The target was the bromodomain of human BAZ1A: GGVHELSAFEQLVVELVRHDDSWPFLKLVSKIQVPDYYDIIKKPIALNIIREKVNKCEYKLASEFIDDIELMFSNCFEYNPRNTSEAKAGTRLQAFFHIQAQKL

The starting antibody Fv, numbered sequentially along each chain, was: VH: QVQLQESGPGLVKPSQTLSLTCTVSGYSISSGYYWHWIRQHPGKGLEWIGSIHRSGDTDYNPSLKSLVTISADTSKNQFSLKLSSVTAADTAVYYCARTDYDWGSHRYGMDVWGQGTTVTVSS VL: DIQMTQSPSSVSASVGDRVTITCKASQSISSYVAWYQQKPGKAPEPLIYDASSLESGVPSRFSGSGSGTDFTLTISSLQPEDFATYYCQQFYSTPYTFGQGTKLEIK

The two are predicted to dock like this:
Amino acid sequence: GGVHELSAFEQLVVELVRHDDSWPFLKLVSKIQVPDYYDIIKKPIALNIIREKVNKCEYKLASEFIDDIELMFSNCFEYNPRNTSEAKAGTRLQAFFHIQAQKL
Amino acid sequence: QVQLQESGPGLVKPSQTLSLTCTVSGYSISSGYYWHWIRQHPGKGLEWIGSIHRSGDTDYNPSLKSLVTISADTSKNQFSLKLSSVTAADTAVYYCARTDYDWGSHRYGMDVWGQGTTVTVSS
Amino acid sequence: DIQMTQSPSSVSASVGDRVTITCKASQSISSYVAWYQQKPGKAPEPLIYDASSLESGVPSRFSGSGSGTDFTLTISSLQPEDFATYYCQQFYSTPYTFGQGTKLEIK
């Protein structure tokens, strides 16, 4: 992870946050709004946390960065049935991410 | 000043296809998040028919089975509803509506509605 | 399908009264609820999104609350223009079902 790689991670996270399907993923799921979420999802993660890890240079390899983003989507699909608004947003944002990740 | 206006025939015969168009002015349909069709039967509440996402993906009420098609025409700034094999039970006021997305405050509510158009299915 | 059950079906009230309308989902739906006002012969008008956020231009006497399964619309001091039918709608999962409506009438 040189300076260019860290800049690429930051740019990709910014693109994800700006996407109109990012709304389920901006912050960790609220336990008040979704009481059983943390009973089911063992490794919660969100875009704000991933962005902070990029800022702190916690990713040593591009694969570690990609794994966190894929975990975010996997959590969405594990918790949410296919016909939910969150799963639909996740499907579209993941497709966008796969396109953007080719630049890494 | 976003405005939505439904248009189409007010009278349709049983077994025919009901076709409605929603014309959007003051806003590009390609900029929206979701575009919806909703109906309200006489003396009853509201029923969601289906939606089209800006990507072209569609979602339909399973109660309408495979009878419904929603499509968009960005060059005309319109989206449309087709409901095949209609019966008297499809008599209703039909509305089109928008869900917009404001970055940082997600919204799935229907924030702009058309005026509605009455469709009667009768022989 | 998620059923949205409103209570009461109708309410008679006077100008100045506080009115509370509830909407109960048949399963947990987070905060994914909107509220609409509909006057006779008119399209529904948006009031509340995301359970508690006021739509632009909606008077502050309207408020929404709740998460999970139980949601409430409150009108703190009724005005003459508030007599209408009110609907909740969930947007957690398709089909995006509406409540059956609550008719608010002049006492």
């Amino acid at each position: 992870g040189g300076v260019h790689e860290l800049s690429a991670f930051e740019q990709l996270v910014v693109e994800l946050v700006r996407h109109d399907d990012s709304w389920p993923f901006l912050k960790l799921v609220s336990k008040i709004q979704v009481p059983d979420y943390y009973d089911i999802i063992k490794k919660p993660i969100a875009l704000n946390i991933i962005r902070e890890k990029v800022n702190k240079c916690e990713y040593k390899l591009a694969s570690e960065f990609i794994d966190d983003i894929e975990l975010m989507f996997s959590n969405c699909f594990e918790y949410n049935p296919r016909n939910t608004s969150e799963a639909k947003a996740g499907t579209r944002l993941q497709a966008f991410f796969h396109i953007q990740a080719q630049k890494l | 000043q976003v405005q939505l206006q439904e248009s189409g025939p007010g009278l349709v015969k049983p077994s025919q296809t009901l076709s409605l168009t929603c014309t959007v002015s003051g806003y590009s349909i390609s900029s929206g998040y979701y575009w919806h069709w909703i109906r309200q039967h006489p003396g009853k509440g509201l029923e969601w028919i289906g939606s089209i996402h800006r990507s072209g993906d569609t979602d339909y009420n399973p109660s309408l089975k495979s009878l419904v098609t929603i499509s968009a025409d960005t060059s005309k700034n319109q989206f449309s509803l087709k409901l095949s094999s209609v019966t008297a039970a499809d008599t209703a006021v039909y509305y089109c509506a928008r869900t917009d997305y404001d970055w940082g405050s997600h919204r799935y509510g229907m924030d702009v509605w058309g005026q509605g158009t009455t469709v009667t299915v009768s022989s | 399908d998620i059923q949205m059950t409103q209570s009461p079906s109708s309410v008679s009230a006077s100008v100045g009264d506080r009115v509370t309308i509830t909407c109960k989902a048949s399963q947990s739906i987070s905060s994914y609820v909107a509220w609409y006002q509909q006057k006779p012969g008119k399209a529904p008008e948006p009031l509340i999104y995301d359970a508690s956020s006021l739509e632009s231009g909606v008077p502050s006497r309207f408020s929404g609350s709740g998460s999970g399964t139980d949601f409430t619309l409150t009108i703190s001091s009724l005005q003459p223009e508030d007599f209408a039918t009110y609907y909740c709608q969930q947007f957690y999962s398709t089909p995006y079902t509406f409540g059956q409506g609550t008719k608010l009438e002049i006492k």

All structures and binding effects described here were computed rather than measured.

The first mutant, heavy Y101->R/D102->Y/R107->S, was predicted to impair binding severely. Heavy R101 lay against target D20, as the tyrosine had, and added a salt bridge. Heavy positions 102 and 107 made no steady contact before or after, while heavy H106 lost its contact with target W23. That loss may have mattered, and the new charge pair did not rescue the combination.

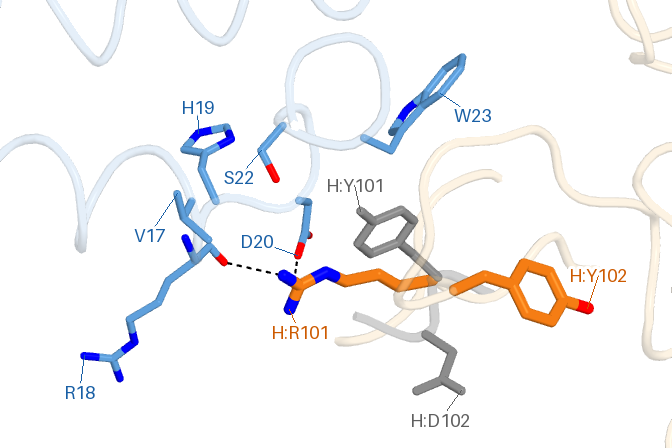
Heavy Y101->R/D102->Y near target D20 and W23, with old side chains gray, new ones orange and target residues blue. These views use one predicted model apiece and draw its polar contacts as dashes; the text counts only contacts that most of the models share.

With heavy D102->Y/light S31->Y in the sequence, predicted affinity was lower. Light S31 had only grazed target Q33, whereas the larger tyrosine rested against it. Heavy Y102 again found no steady partner, so the contacts did not explain the decline.

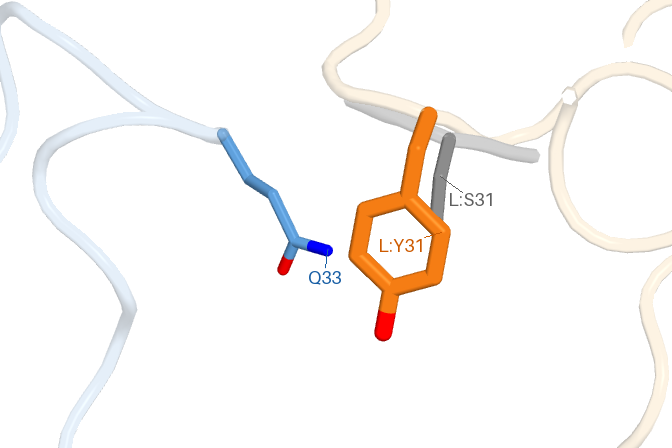
Light S31->Y beside target Q33.

When the binder took on heavy D102->Y/light Q27->E, its modelled engagement was greatly impaired. Neither original residue had a steady target contact, and the mutant could not be placed on the target with confidence, leaving the structural cause unknown.

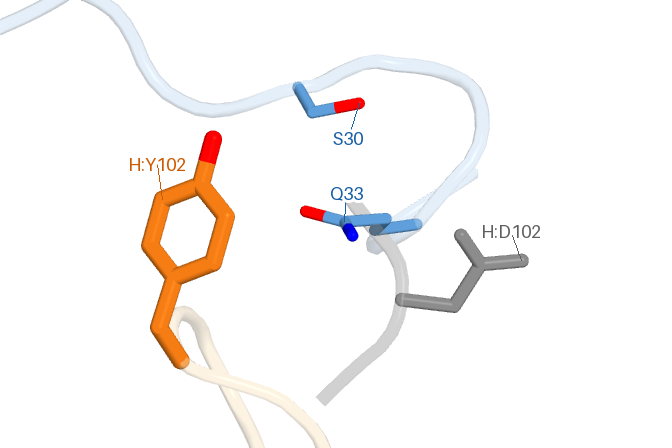
Heavy D102->Y with target S30 and Q33, the old binder laid onto the new pose.

Heavy D59->E/D102->Y was computed to be a strongly affinity-reducing change. Heavy D59 had lain against target K88 in a salt bridge. Glutamate's extra length might have disturbed that pairing, but the new pose was too uncertain to tell. All the mutants so far shared heavy D102->Y, making it a suspect, although it was never tested alone. The starting design remained the parent sequence.

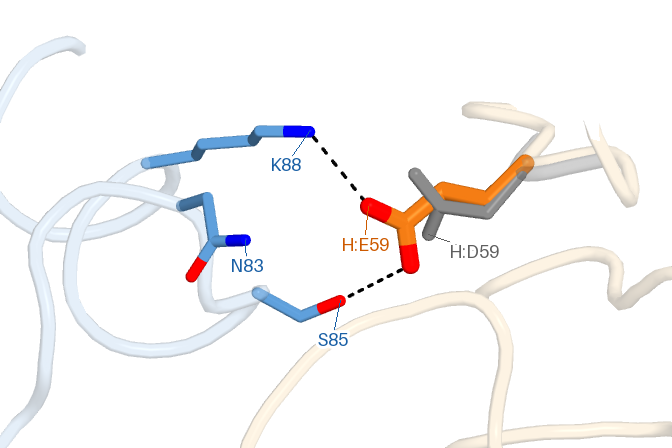
Heavy D59->E with target N83, S85 and K88, the old binder laid onto the new pose.

The heavy H106->F/heavy Y108->F/light S30->R mutant looked, in prediction, like a slightly better binder than the parent sequence. Both phenylalanines kept contact with target W23, whose indole ring offered a natural surface for nonpolar rings, and heavy F108 also reached target S85. Light S30 had merely brushed target Q33 and V34, but arginine lay along V34 and formed a salt bridge with target E86. Any of the three could have helped, and all were carried forward.

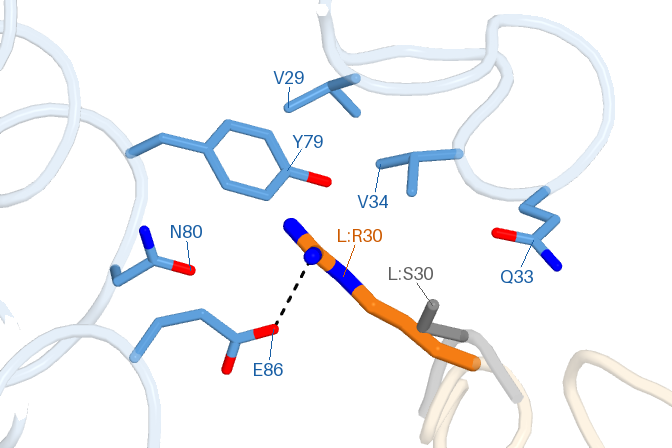
Light S30->R near target Q33, V34 and E86.

For heavy D102->E/F106->H with light S28->Y/S31->T/F91->W, predicted affinity improved slightly over the parent sequence. Light Y28 donated a hydrogen bond to the backbone of target Q33, where serine had made no steady contact. Light W91 kept the hydrogen bond from its own backbone to target S85, and heavy H106 stayed against target W23. Heavy 102 and light 31 had no steady partner before or after. No single substitution could be credited, and all five entered the parent sequence.

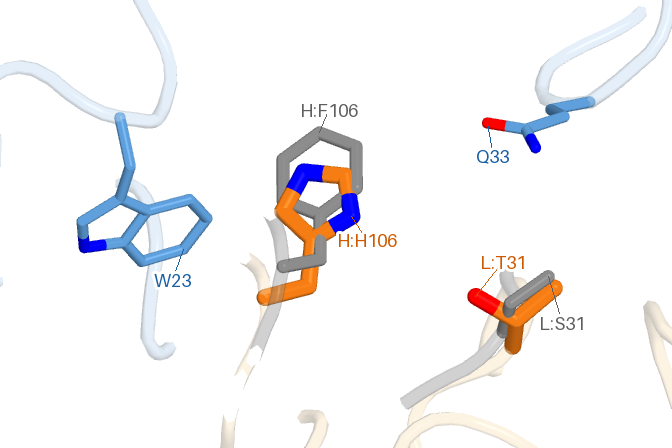
Heavy F106->H/light S31->T with target W23 and Q33.

Heavy S105->T with light Y28->S/E55->Q was modelled as a probable impairment. Light S28 gave up the bond to target Q33, heavy T105 lost a faint touch on target W23, and light 55 remained without steady contact. Elsewhere, heavy Y33 and Y101 gained hydrogen bonds and light T31 met target Q33, but heavy D59 and F108 no longer fitted closely against target K88 and S85, respectively. The losses may have outweighed the gains, and the mutant was dropped.

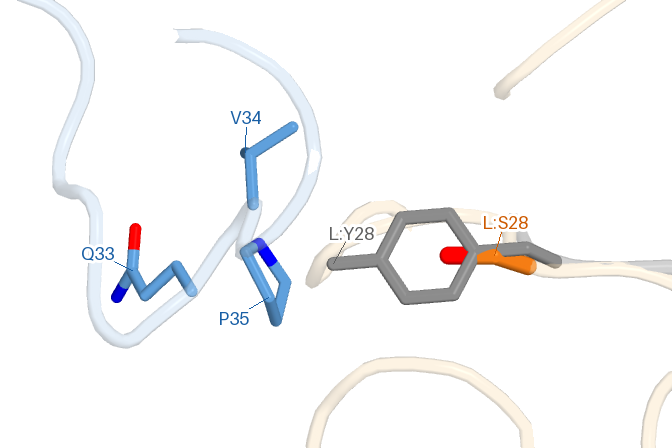
Light Y28->S near target Q33, V34 and P35.

Once heavy Y101->F/H106->F and light Y28->S were in the sequence, computed affinity was higher. Heavy F101 rested against target D20 just as tyrosine had. Heavy F106 kept target W23 and added target S85, which heavy F108 relinquished. Light S28 again lost the bond to target Q33, so that bond appeared dispensable here. A better fit of phenylalanine at heavy 106 was a plausible explanation, though not an isolated one. This mutant became the parent sequence.

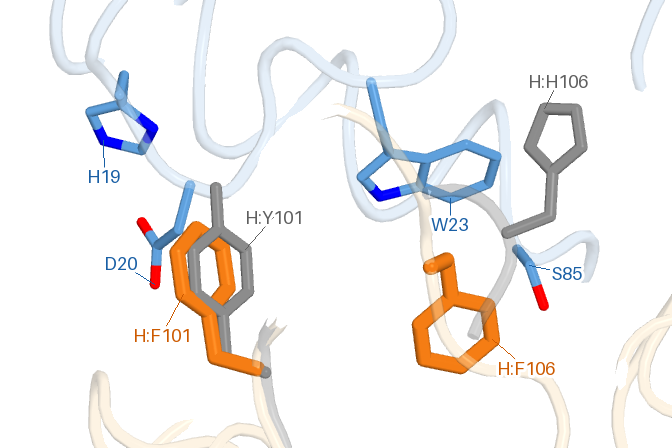
Heavy Y101->F/H106->F with target D20, W23 and S85.

When the binder took on heavy F101->Y/F106->H and light S93->G, its predicted engagement was impaired. Heavy Y101 still met target D20, while heavy H106 retained target W23 but lost S85. Light S93 had nestled against target N83 and T84, whereas glycine only skimmed that stretch. Removing the side chain may have loosened a loop whose backbone bonded to the target, although the histidine could also have contributed. The parent sequence stood.

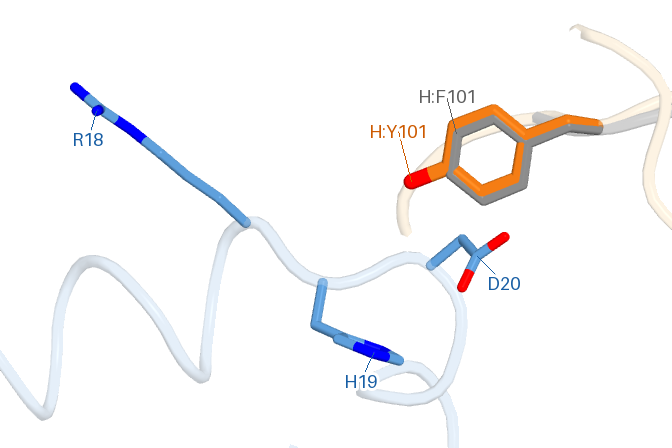
Heavy F101->Y beside target R18, H19 and D20.

Light Y32->K was a roughly affinity-neutral change in the modelled complex. Tyrosine had leaned on target E86 and hydrogen-bonded to it, and lysine offered a salt bridge instead, suggesting that either kind of partner could satisfy this carboxylate. Elsewhere, heavy H53 and light Y92 gained contacts, while heavy Y33 and W103 lost some. The substitution was not kept.

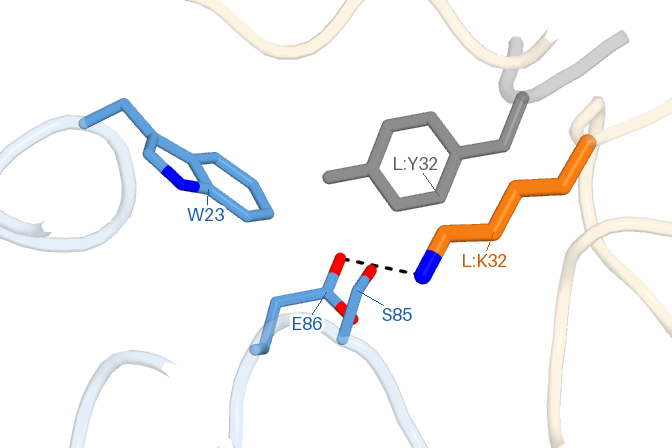
Light Y32->K with target W23, S85 and E86.

The heavy F101->Y/M110->L mutant looked like a slightly better predicted binder than the parent sequence. Either ring at heavy 101 sat against target D20, and neither residue at heavy 110 steadily touched the target. Heavy F108 regained its contact with target S85. Leucine may have adjusted the loop indirectly, but its effect could not be separated from that of the restored hydroxyl. Both substitutions were carried forward.

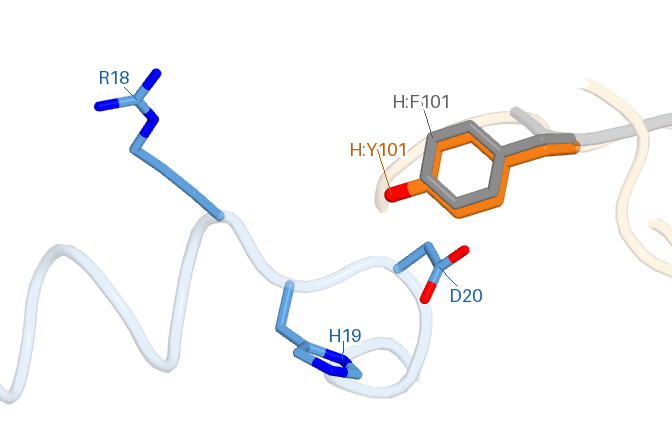
Heavy F101->Y near target R18, H19 and D20.

For heavy Y33->F/R54->K with light S93->N, predicted affinity diminished sharply versus the parent sequence. Heavy F33 still touched target D20 but, lacking the hydroxyl, lost the hydrogen bonds to target D21 and W23. Heavy K54 preserved the salt bridge to target D20, and light N93 stayed against target N83 and T84. The missing hydroxyl was the most visible candidate cause, though untested alone. New hydrogen bonds from heavy Y101 and light T94 did not compensate, and the mutant was discarded.

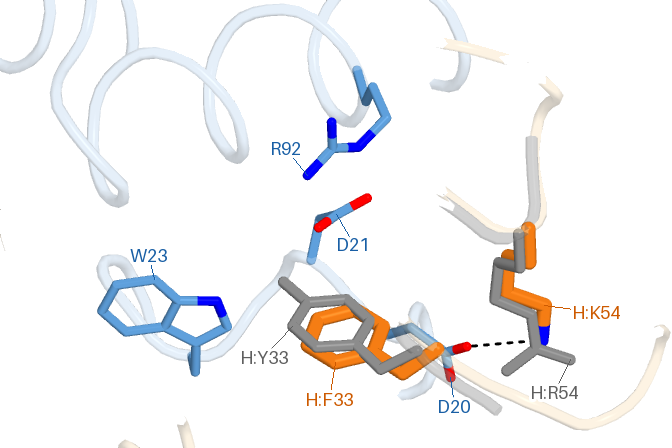
Heavy Y33->F/R54->K with target D20, D21, W23 and R92.

Heavy S105->T with light E55->Q/S93->A was predicted to be about a wash. Heavy T105 lost serine's glancing contact with target W23, light 55 still had no steady partner, and light A93 kept the fit against target N83 and T84. Serine's hydroxyl therefore seemed unnecessary at light 93. The parent sequence was unchanged.

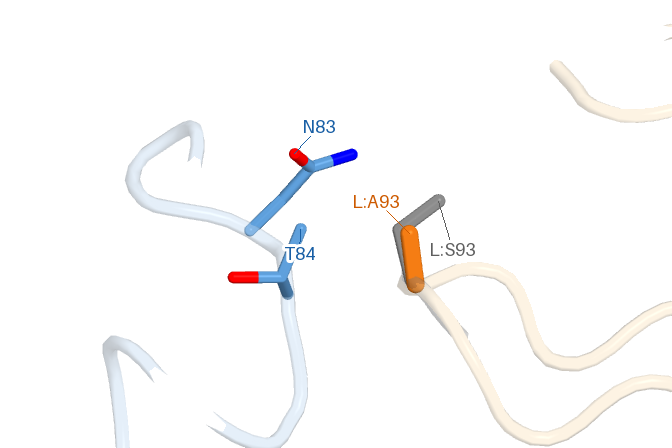
Light S93->A beside target N83 and T84.

Once light S93->H was in the sequence, expected affinity was lower. Histidine retained the contacts with target N83 and T84 and added a hydrogen bond to N83. Heavy Y101 and light Y92 also gained hydrogen bonds, but heavy F108 came away from target W23. The bulkier residue may have shifted the binder at the expense of that aromatic contact, and it was not kept.

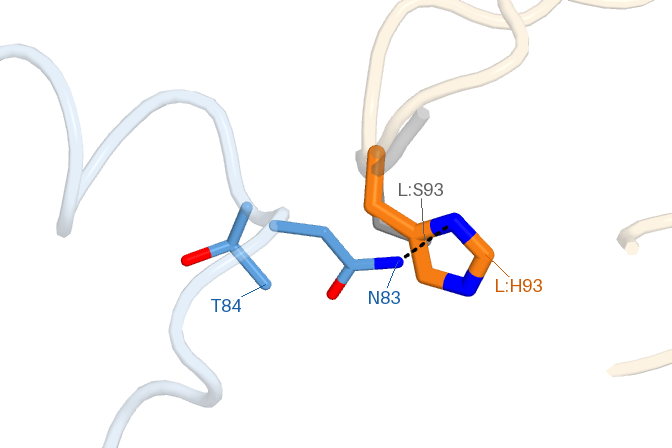
Light S93->H beside target N83 and T84.

The best design carried heavy D102->E/H106->F/Y108->F/M110->L and light S30->R/S31->T/F91->W. It was predicted to bind far better than the start, with a confidently modelled interface: VH: QVQLQESGPGLVKPSQTLSLTCTVSGYSISSGYYWHWIRQHPGKGLEWIGSIHRSGDTDYNPSLKSLVTISADTSKNQFSLKLSSVTAADTAVYYCARTDYEWGSFRFGLDVWGQGTTVTVSS VL: DIQMTQSPSSVSASVGDRVTITCKASQSIRTYVAWYQQKPGKAPEPLIYDASSLESGVPSRFSGSGSGTDFTLTISSLQPEDFATYYCQQWYSTPYTFGQGTKLEIK

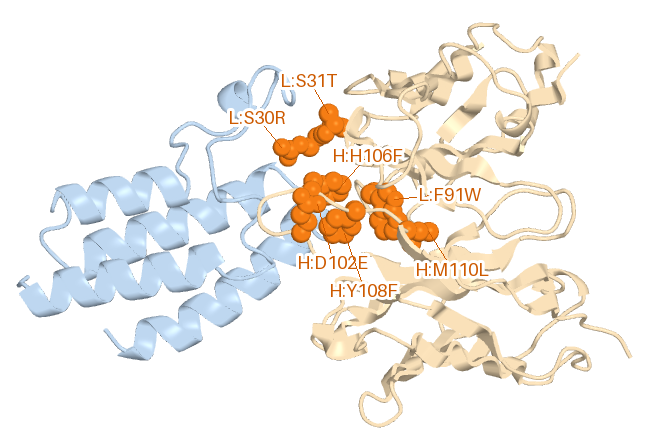
The final complex, with the target pale blue, the binder pale orange and side chains that differ from the start as orange spheres.

Taken together, the predictions favored aromatic heavy-chain residues: F106 and F108 against target W23, tyrosine or phenylalanine at 101 against target D20, and W103 across target V17, R18 and L26. The favored designs also kept heavy Y33 with its hydroxyl, salt bridges from heavy R54 and D59 to target D20 and K88, and hydrogen bonds from the unvaried heavy Y34 and H53 to target R92.

On the light chain, they favored partners for target E86, namely arginine at 30 and tyrosine or lysine at 32. A small serine or alanine suited light 93, within the loop where light W91, Y92, T94 and Y96 held target N83 through S85. They disfavored histidine at light 93, as well as combinations containing light S93->G, heavy D102->Y or heavy Y33->F. An added hydrogen bond or salt bridge was not by itself a sign of better predicted binding, particularly when contact with target W23 was lost.